User: What surface does this minibinder cover on its target, L-threonylcarbamoyladenylate synthase from Myxococcota?

Target: MDELDALVRVLEEGGVVACPTETWLGLLADARNEQAVERVAELKGRPGDMPIALLLPDAGAVTAVAKPPSAAARVLMARHWPGPLTILLAAKSGLNPRLCRDGKVGVRVPGPSPAADLVRAFGHPVTATSANRTGEPPLRSGADLPHELAEGIGGLVPGISPGGAPSTLIDSTRTPMTILRAGAIELDPAAL

Starting binder: MKMAIAFILLDDGRIKKLVIPLDDDMDDDDVIKLLDPLRIYDYYLIFYDFKRGEKKVKKVEKRN

Predicted starting complex, target first:
């Protein structure tokens, strides 16, 4: 028995795991589970400007949440995943509205981190919104969670995320593709 | 391989379960520090050390 199996069970049961990522502490929940996604949204409080982003176990899992990516988006995936690049794609019909904004879903295959190990072991998309209430700063460690968030999780992975730059966010549904947030990966806007 | 499970005694009588994977070098105090946000409640920790086949239980009292 390894400890990843215990966390996978928390996710399978619809629980939320607070877990270090390659950027900031994340709230991970099974993206397929409507109640779990709702619990994440409730923990965050009011809606933010961006959809709840998803971590994928691998690039093939894009088809579970999004319409086929453009050729240009696939080049970015191949070059930067696993890594801190979040790509907005056109959402699949019927995807949970909590995961969408303006018909778009944000996805990444995360770089090396406890969250990467967990999502790979789980094998399905998970939420990866930052572990803070909307409008408050992100956190690096579960030791810093407000008690209201700490009460709402079923798993807590020790460790400290690096912090610093967030994932780079690019909207691949536009031509040319548009950088919406500068982050850990530098992209040349002219080459998009 | 080590793990802790916390059973937190909420104010309304419910018990909340929290799974915490541990690195081999984490001790009891490291876990209590990690769970500082929950020190508004009493809780019990069950520590499992699967390599040594050991299990230990500790009560952690809420901070006054």

Reply: It covers the target's N-terminal helix, a helical stretch around Ala143 and Ala150, and the strand leading to Pro158. The binder's second strand lies alongside, with its Val19 hydrogen-bonded, backbone to backbone, to target Gly154 and Leu156. All structures and binding effects here are model predictions, so experiments might show otherwise.

User: With that design as the reference, what does D23Y+L38F do?

Reply: In the binder's loops, Asp23 has no stable contact and Leu38 rests on target Ala150. The modelled interface improves, making this mutant the reference. Tyr23 lies against target Pro158 and hydrogen-bonds to its backbone, while Phe38 stays on Ala150. The rings may bury more nonpolar surface, but their contributions cannot be separated.

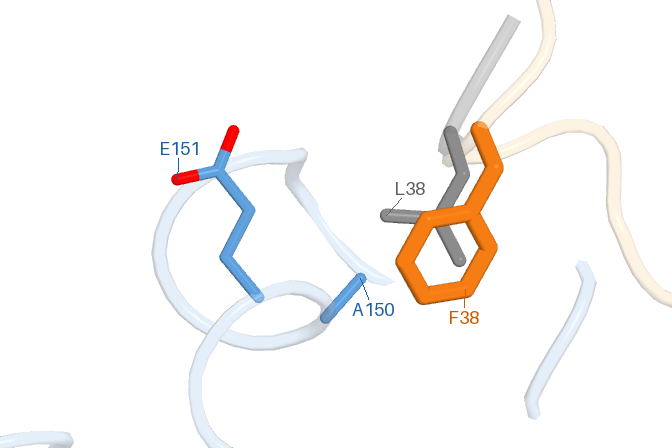
L38F beside target Ala150 and Glu151, with the old side chain gray, the new one orange and target residues blue. Here and below, any dashes link polar atoms that lie close in one sampled model; only those that persist from model to model count as bonds in the text.

User: What about K17E+D36N?

Reply: Binder Lys17, on the second strand, only grazes target Ile153 and Gly154, and loop residue Asp36 grazes target Ala143. The mutant is predicted to bind much more weakly and is dropped. Both replacements remain marginal, and binder Leu34 loses target Gly142. These small shifts hardly explain the result.

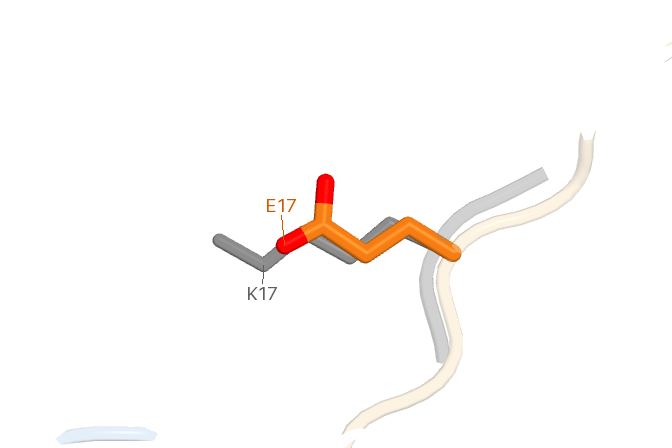
K17E, with no target residue near enough to draw.

User: How does P21M+M26L fare?

Reply: Binder Pro21, on the second strand, nestles among target Glu3, Leu7, Val157 and Pro158, while loop residue Met26 also meets Pro158. The modelled interface deteriorates sharply, so the reference stands. Met21 gains target Leu4 and a backbone hydrogen bond with Leu156 but loses Val157, and Leu26 makes no lasting contact. Proline's compact ring may fit better, though either mutation could be responsible.

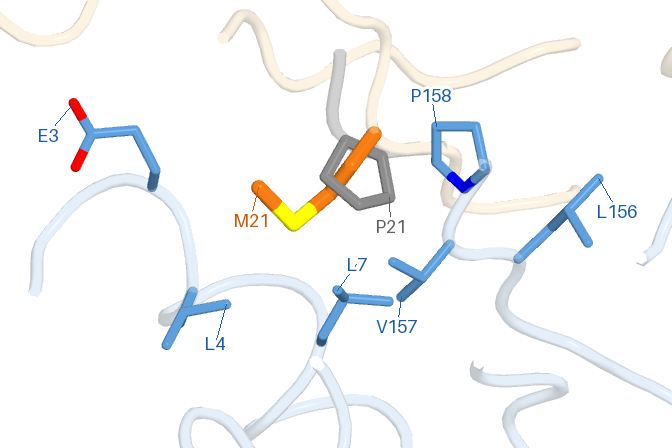
P21M among target Glu3, Leu7, Val157 and Pro158.

User: And F50M?

Reply: Phe50, in a binder loop, leans on target Asp2. Predicted binding is far weaker, so phenylalanine stays. Met50 has no persistent contact, although binder Leu10 now reaches target Glu151. A flexible chain probably covers this end of the target helix less well than a broad ring.

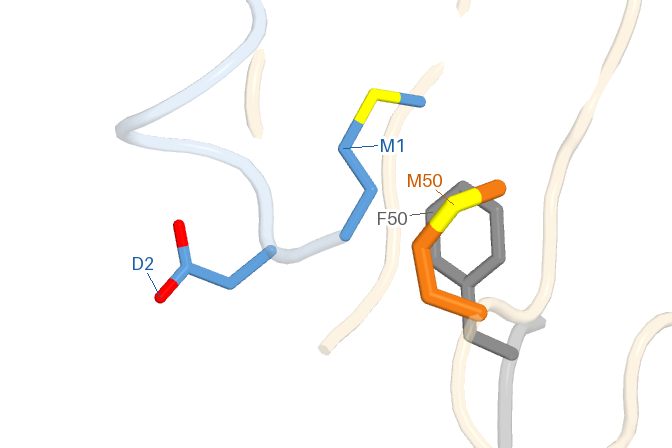
F50M near target Met1 and Asp2.

User: What happens with L10R+I40R?

Reply: Leu10, on the binder's first strand, has no regular partner, while Ile40, in a loop, touches target His147. This mutant is predicted to bind more tightly and becomes the reference. Arg10 forms a salt bridge with target Glu151, and Arg40 keeps the His147 contact. Reaching the glutamate plausibly helps, although the two mutations arrive together.

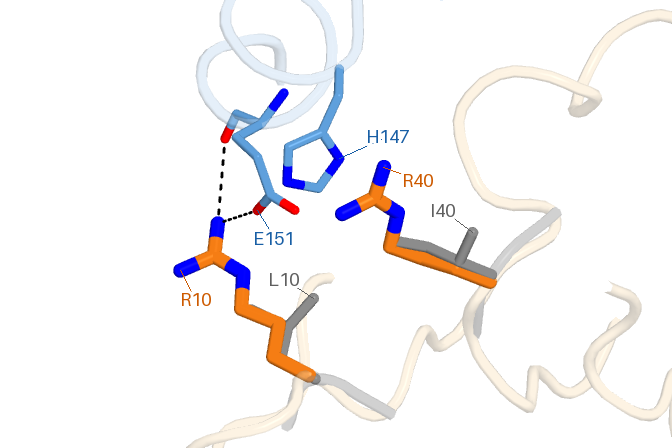
L10R+I40R with target His147 and Glu151.

User: What does M1G do?

Reply: The binder's Met1 lies against target Asp2 and Glu3. With glycine there, the modelled interface improves, and the mutation is carried forward. Gly1 only skims Glu3, but binder Met3 now settles against that residue. Removing the terminal side chain may make room for it.

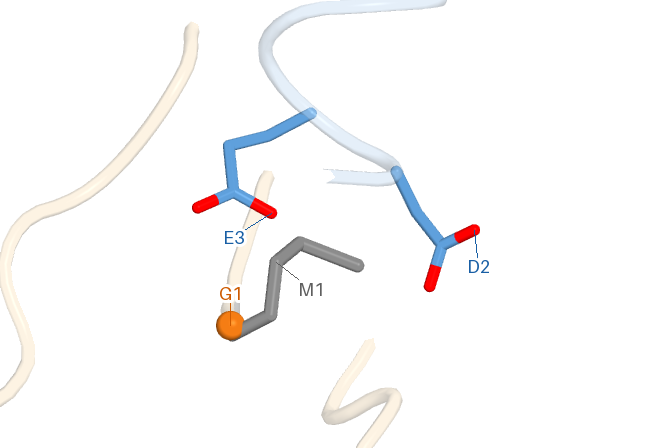
M1G beside target Asp2 and Glu3.

User: How about L18I+Y41S?

Reply: Binder Leu18, on the second strand, spans target Ile153 through Leu156, and loop residue Tyr41 hydrogen-bonds to target His147 and Glu151. Predicted binding is about the same, and the reference is kept. Ile18 retains only target Gly155, Ser41 loses contact, and binder Arg40 leaves His147. Binder Pro37 picks up target Ala150, which may partly compensate.

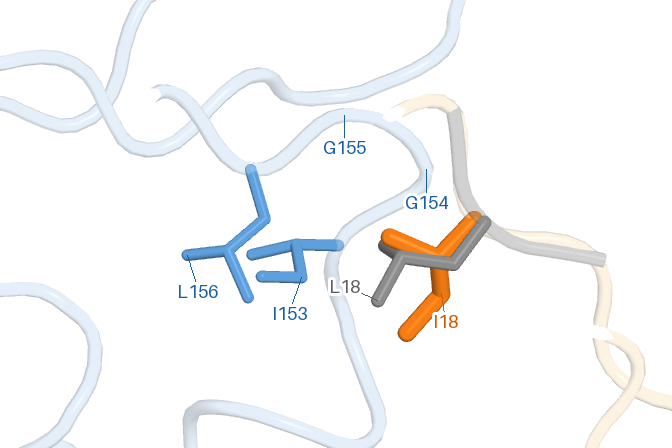
L18I against target Ile153, Gly154, Gly155 and Leu156.

User: What comes of R10Y?

Reply: Binder Arg10 holds the salt bridge to target Glu151. The modelled interface is comparable, so arginine stays. Tyr10 rests on target His147 and Glu151, while binder Arg14 takes over the salt bridge. This suggests that position 10 can serve without a charge, at least when a neighbour supplies one.

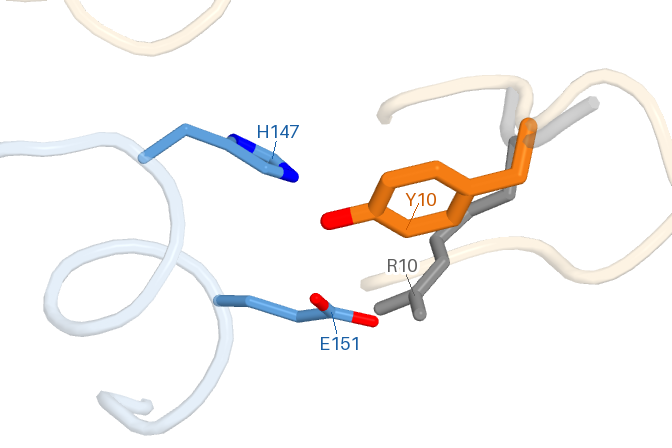
R10Y with target His147 and Glu151.

User: And K16I+R40N?

Reply: Lys16, on the binder's second strand, hydrogen-bonds to the backbone of target Glu151 and Ile153, and binder Arg40 touches target His147. There is no clear change in predicted binding, and neither mutation is kept. Ile16 still touches Glu151 without those bonds, Asn40 loses contact, and binder Pro37 gains target Ala150. The lost interactions appear dispensable.

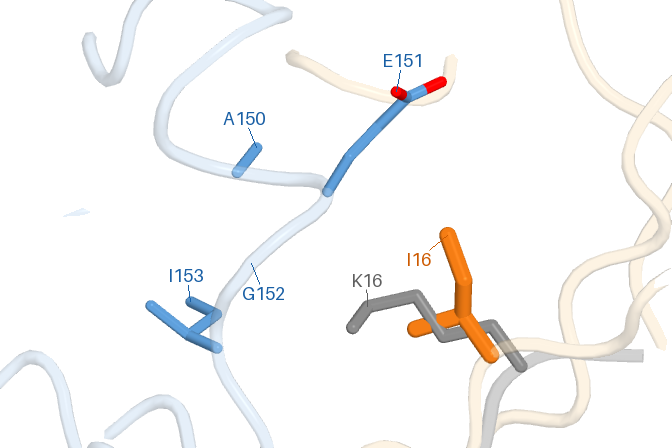
K16I near target Ala150, Glu151, Gly152 and Ile153.

User: What is the effect of Y23K+G53K?

Reply: Binder Tyr23 has its packing and hydrogen bond with target Pro158, while Gly53, on the fourth strand, has no stable contact. The mutant is predicted to bind about as tightly, leaving the reference in place. Lys23 just brushes target Gly159, and Lys53 finds no partner. Tyrosine's hold on Pro158 therefore seems unnecessary here.

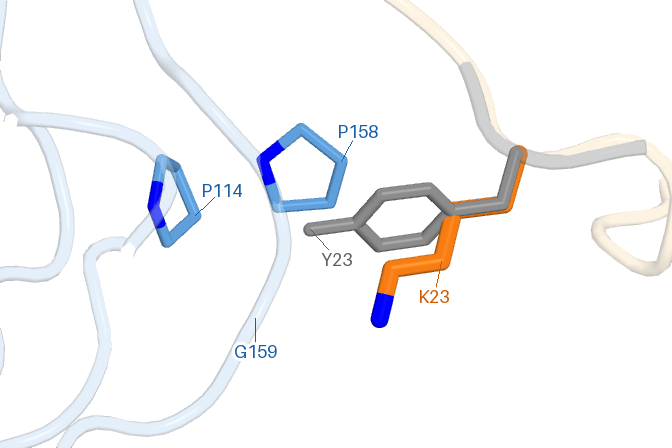
Y23K near target Pro114, Pro158 and Gly159.

User: How does P21I+M26I turn out?

Reply: Binder Pro21 bridges the target's N-terminal helix and strand, and binder Met26 meets target Pro158. The modelled interface deteriorates badly, and the pair is discarded. Ile26 keeps its contact, but Ile21 scarcely reaches target Leu156 and Pro158. Binder Met3 also comes off the helix, and Arg10 loses its salt bridge. As with methionine, losing proline's shape is a plausible cause, but position 26 changes in both mutants.

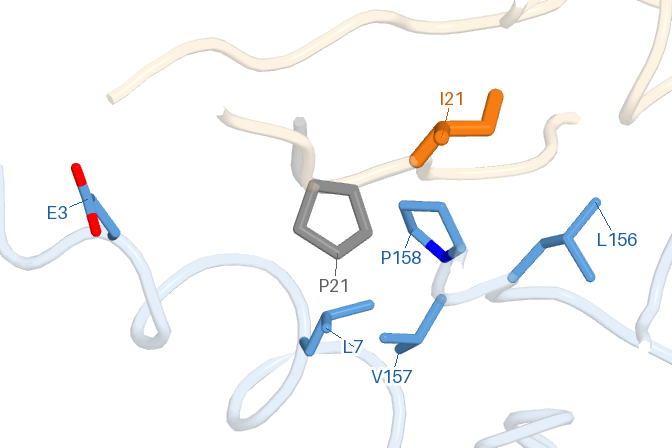
P21I with target Glu3, Leu7, Leu156, Val157 and Pro158.

User: What about K16L+K33L?

Reply: Binder Lys16 bonds to the target backbone at Glu151 and Ile153, and Lys33, on the binder's helix, grazes target Ala143. The modelled interface holds level, and the reference is unchanged. Leu16 rests on Glu151, and Leu33 remains peripheral. Again, simple packing seems enough at position 16.

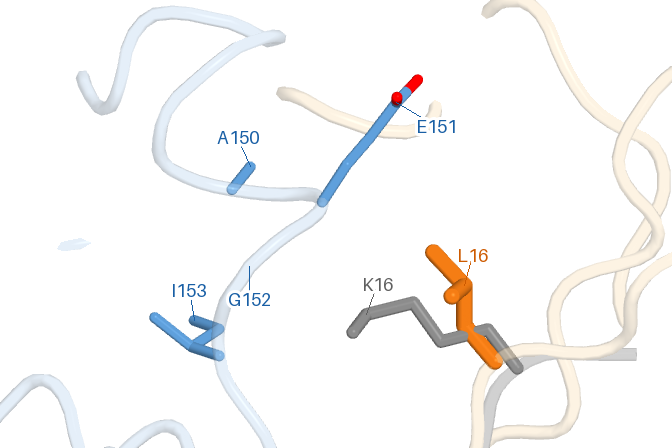
K16L beside target Ala150, Glu151, Gly152 and Ile153.

User: And V19Y+I20Y?

Reply: Besides pairing with the target strand, binder Val19 sits against target Ala6 and Val10, while its neighbour Ile20 lightly touches target Leu156 and Pro158. This mutant is predicted to bind far more weakly and is set aside. The binder cannot be placed reliably, so its new contacts are unknown. Tyrosine may be too bulky for valine's space, though either ring could disturb the pairing.

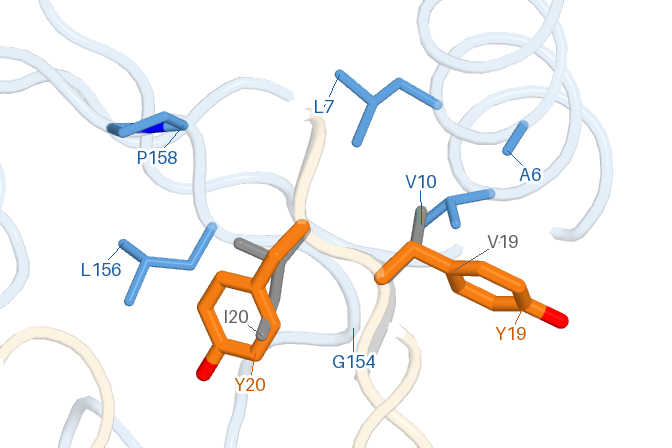
V19Y+I20Y with target Ala6, Val10, Gly154, Leu156 and Pro158.

User: What does Y23K+L34K do?

Reply: Binder Tyr23 engages target Pro158, and Leu34, on the binder's helix, covers target Gly142, Ala143, Leu156 and Pro158. The modelled interface deteriorates greatly, so the reference remains. Lys23 grazes target Gly159, Lys34 hardly meets Ala143 and Leu156, and binder Pro37 loses Ala143. Since Y23K is tolerated alongside G53K, the likelier cause is the charge of Lys34 on a nonpolar patch.

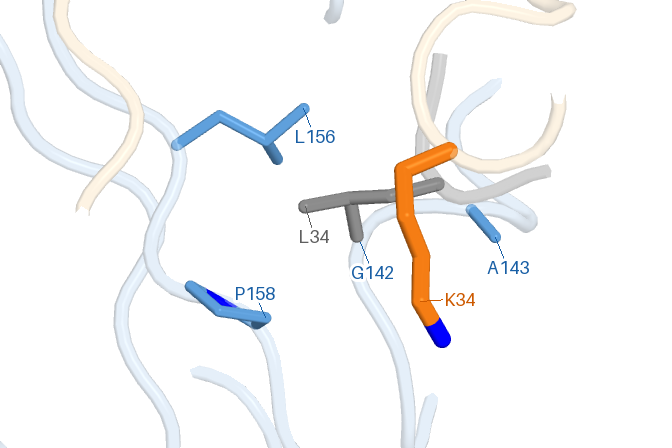
L34K among target Gly142, Ala143, Leu156 and Pro158.

User: How does M3L+D28E fare?

Reply: Met3, on the binder's first strand, touches target Glu3 and Ala6, while Asp28, on its helix, has no lasting contact. Predicted binding barely moves, and neither mutation is adopted. Leu3 keeps both contacts and Glu28 gains none, so these conservative swaps probably present much the same surface.

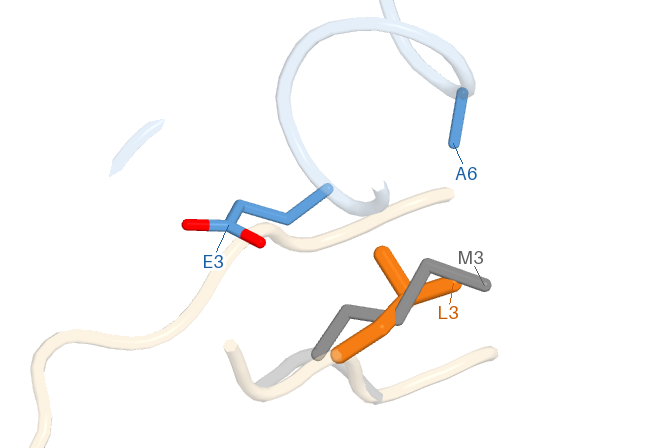
M3L against target Glu3 and Ala6.

User: Which design is best overall?

Reply: The reference carrying M1G+L10R+D23Y+L38F+I40R. It is predicted to bind far more tightly than the start, and its interface is modelled with confidence.

Final binder: GKMAIAFILRDDGRIKKLVIPLYDDMDDDDVIKLLDPFRRYDYYLIFYDFKRGEKKVKKVEKRN

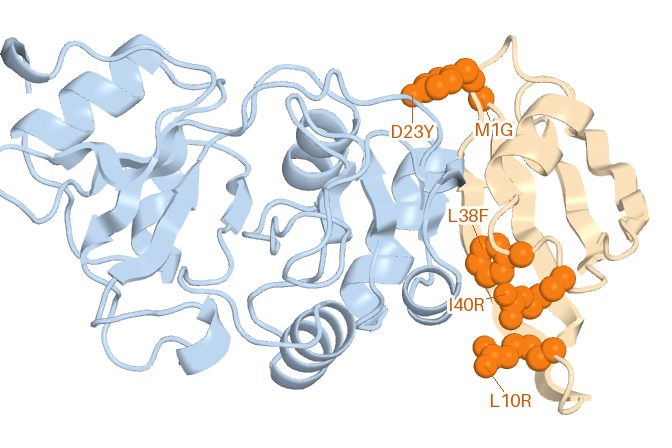
The final complex, with the target pale blue, the binder pale orange and side chains that differ from the start as orange spheres.

User: What does this target want from a binder?

Reply: The predictions favor a strand paired with target Gly154 and Leu156, surrounded by closely fitting nonpolar side chains. On the binder, that means a small branched Val19, a compact Pro21 with Met26 nearby, and an aliphatic Leu34, all inferred from double mutants. An aromatic Phe50 and a glycine at position 1 each have support from a single mutation.

Around this core, they favor arginine or tyrosine at binder position 10, reaching target Glu151, and the aromatic pair at 23 and 38, although Tyr23 appears replaceable. Binder positions 3, 16, 18, 40 and 41 tolerate the replacements tried, even when hydrogen bonds are lost.

The changes they disfavor are large rings at 19 and 20 together, replacing Pro21 along with Met26, methionine at 50, probably lysine at 34, and K17E+D36N, which shows that residues with little direct contact can still matter to predicted binding.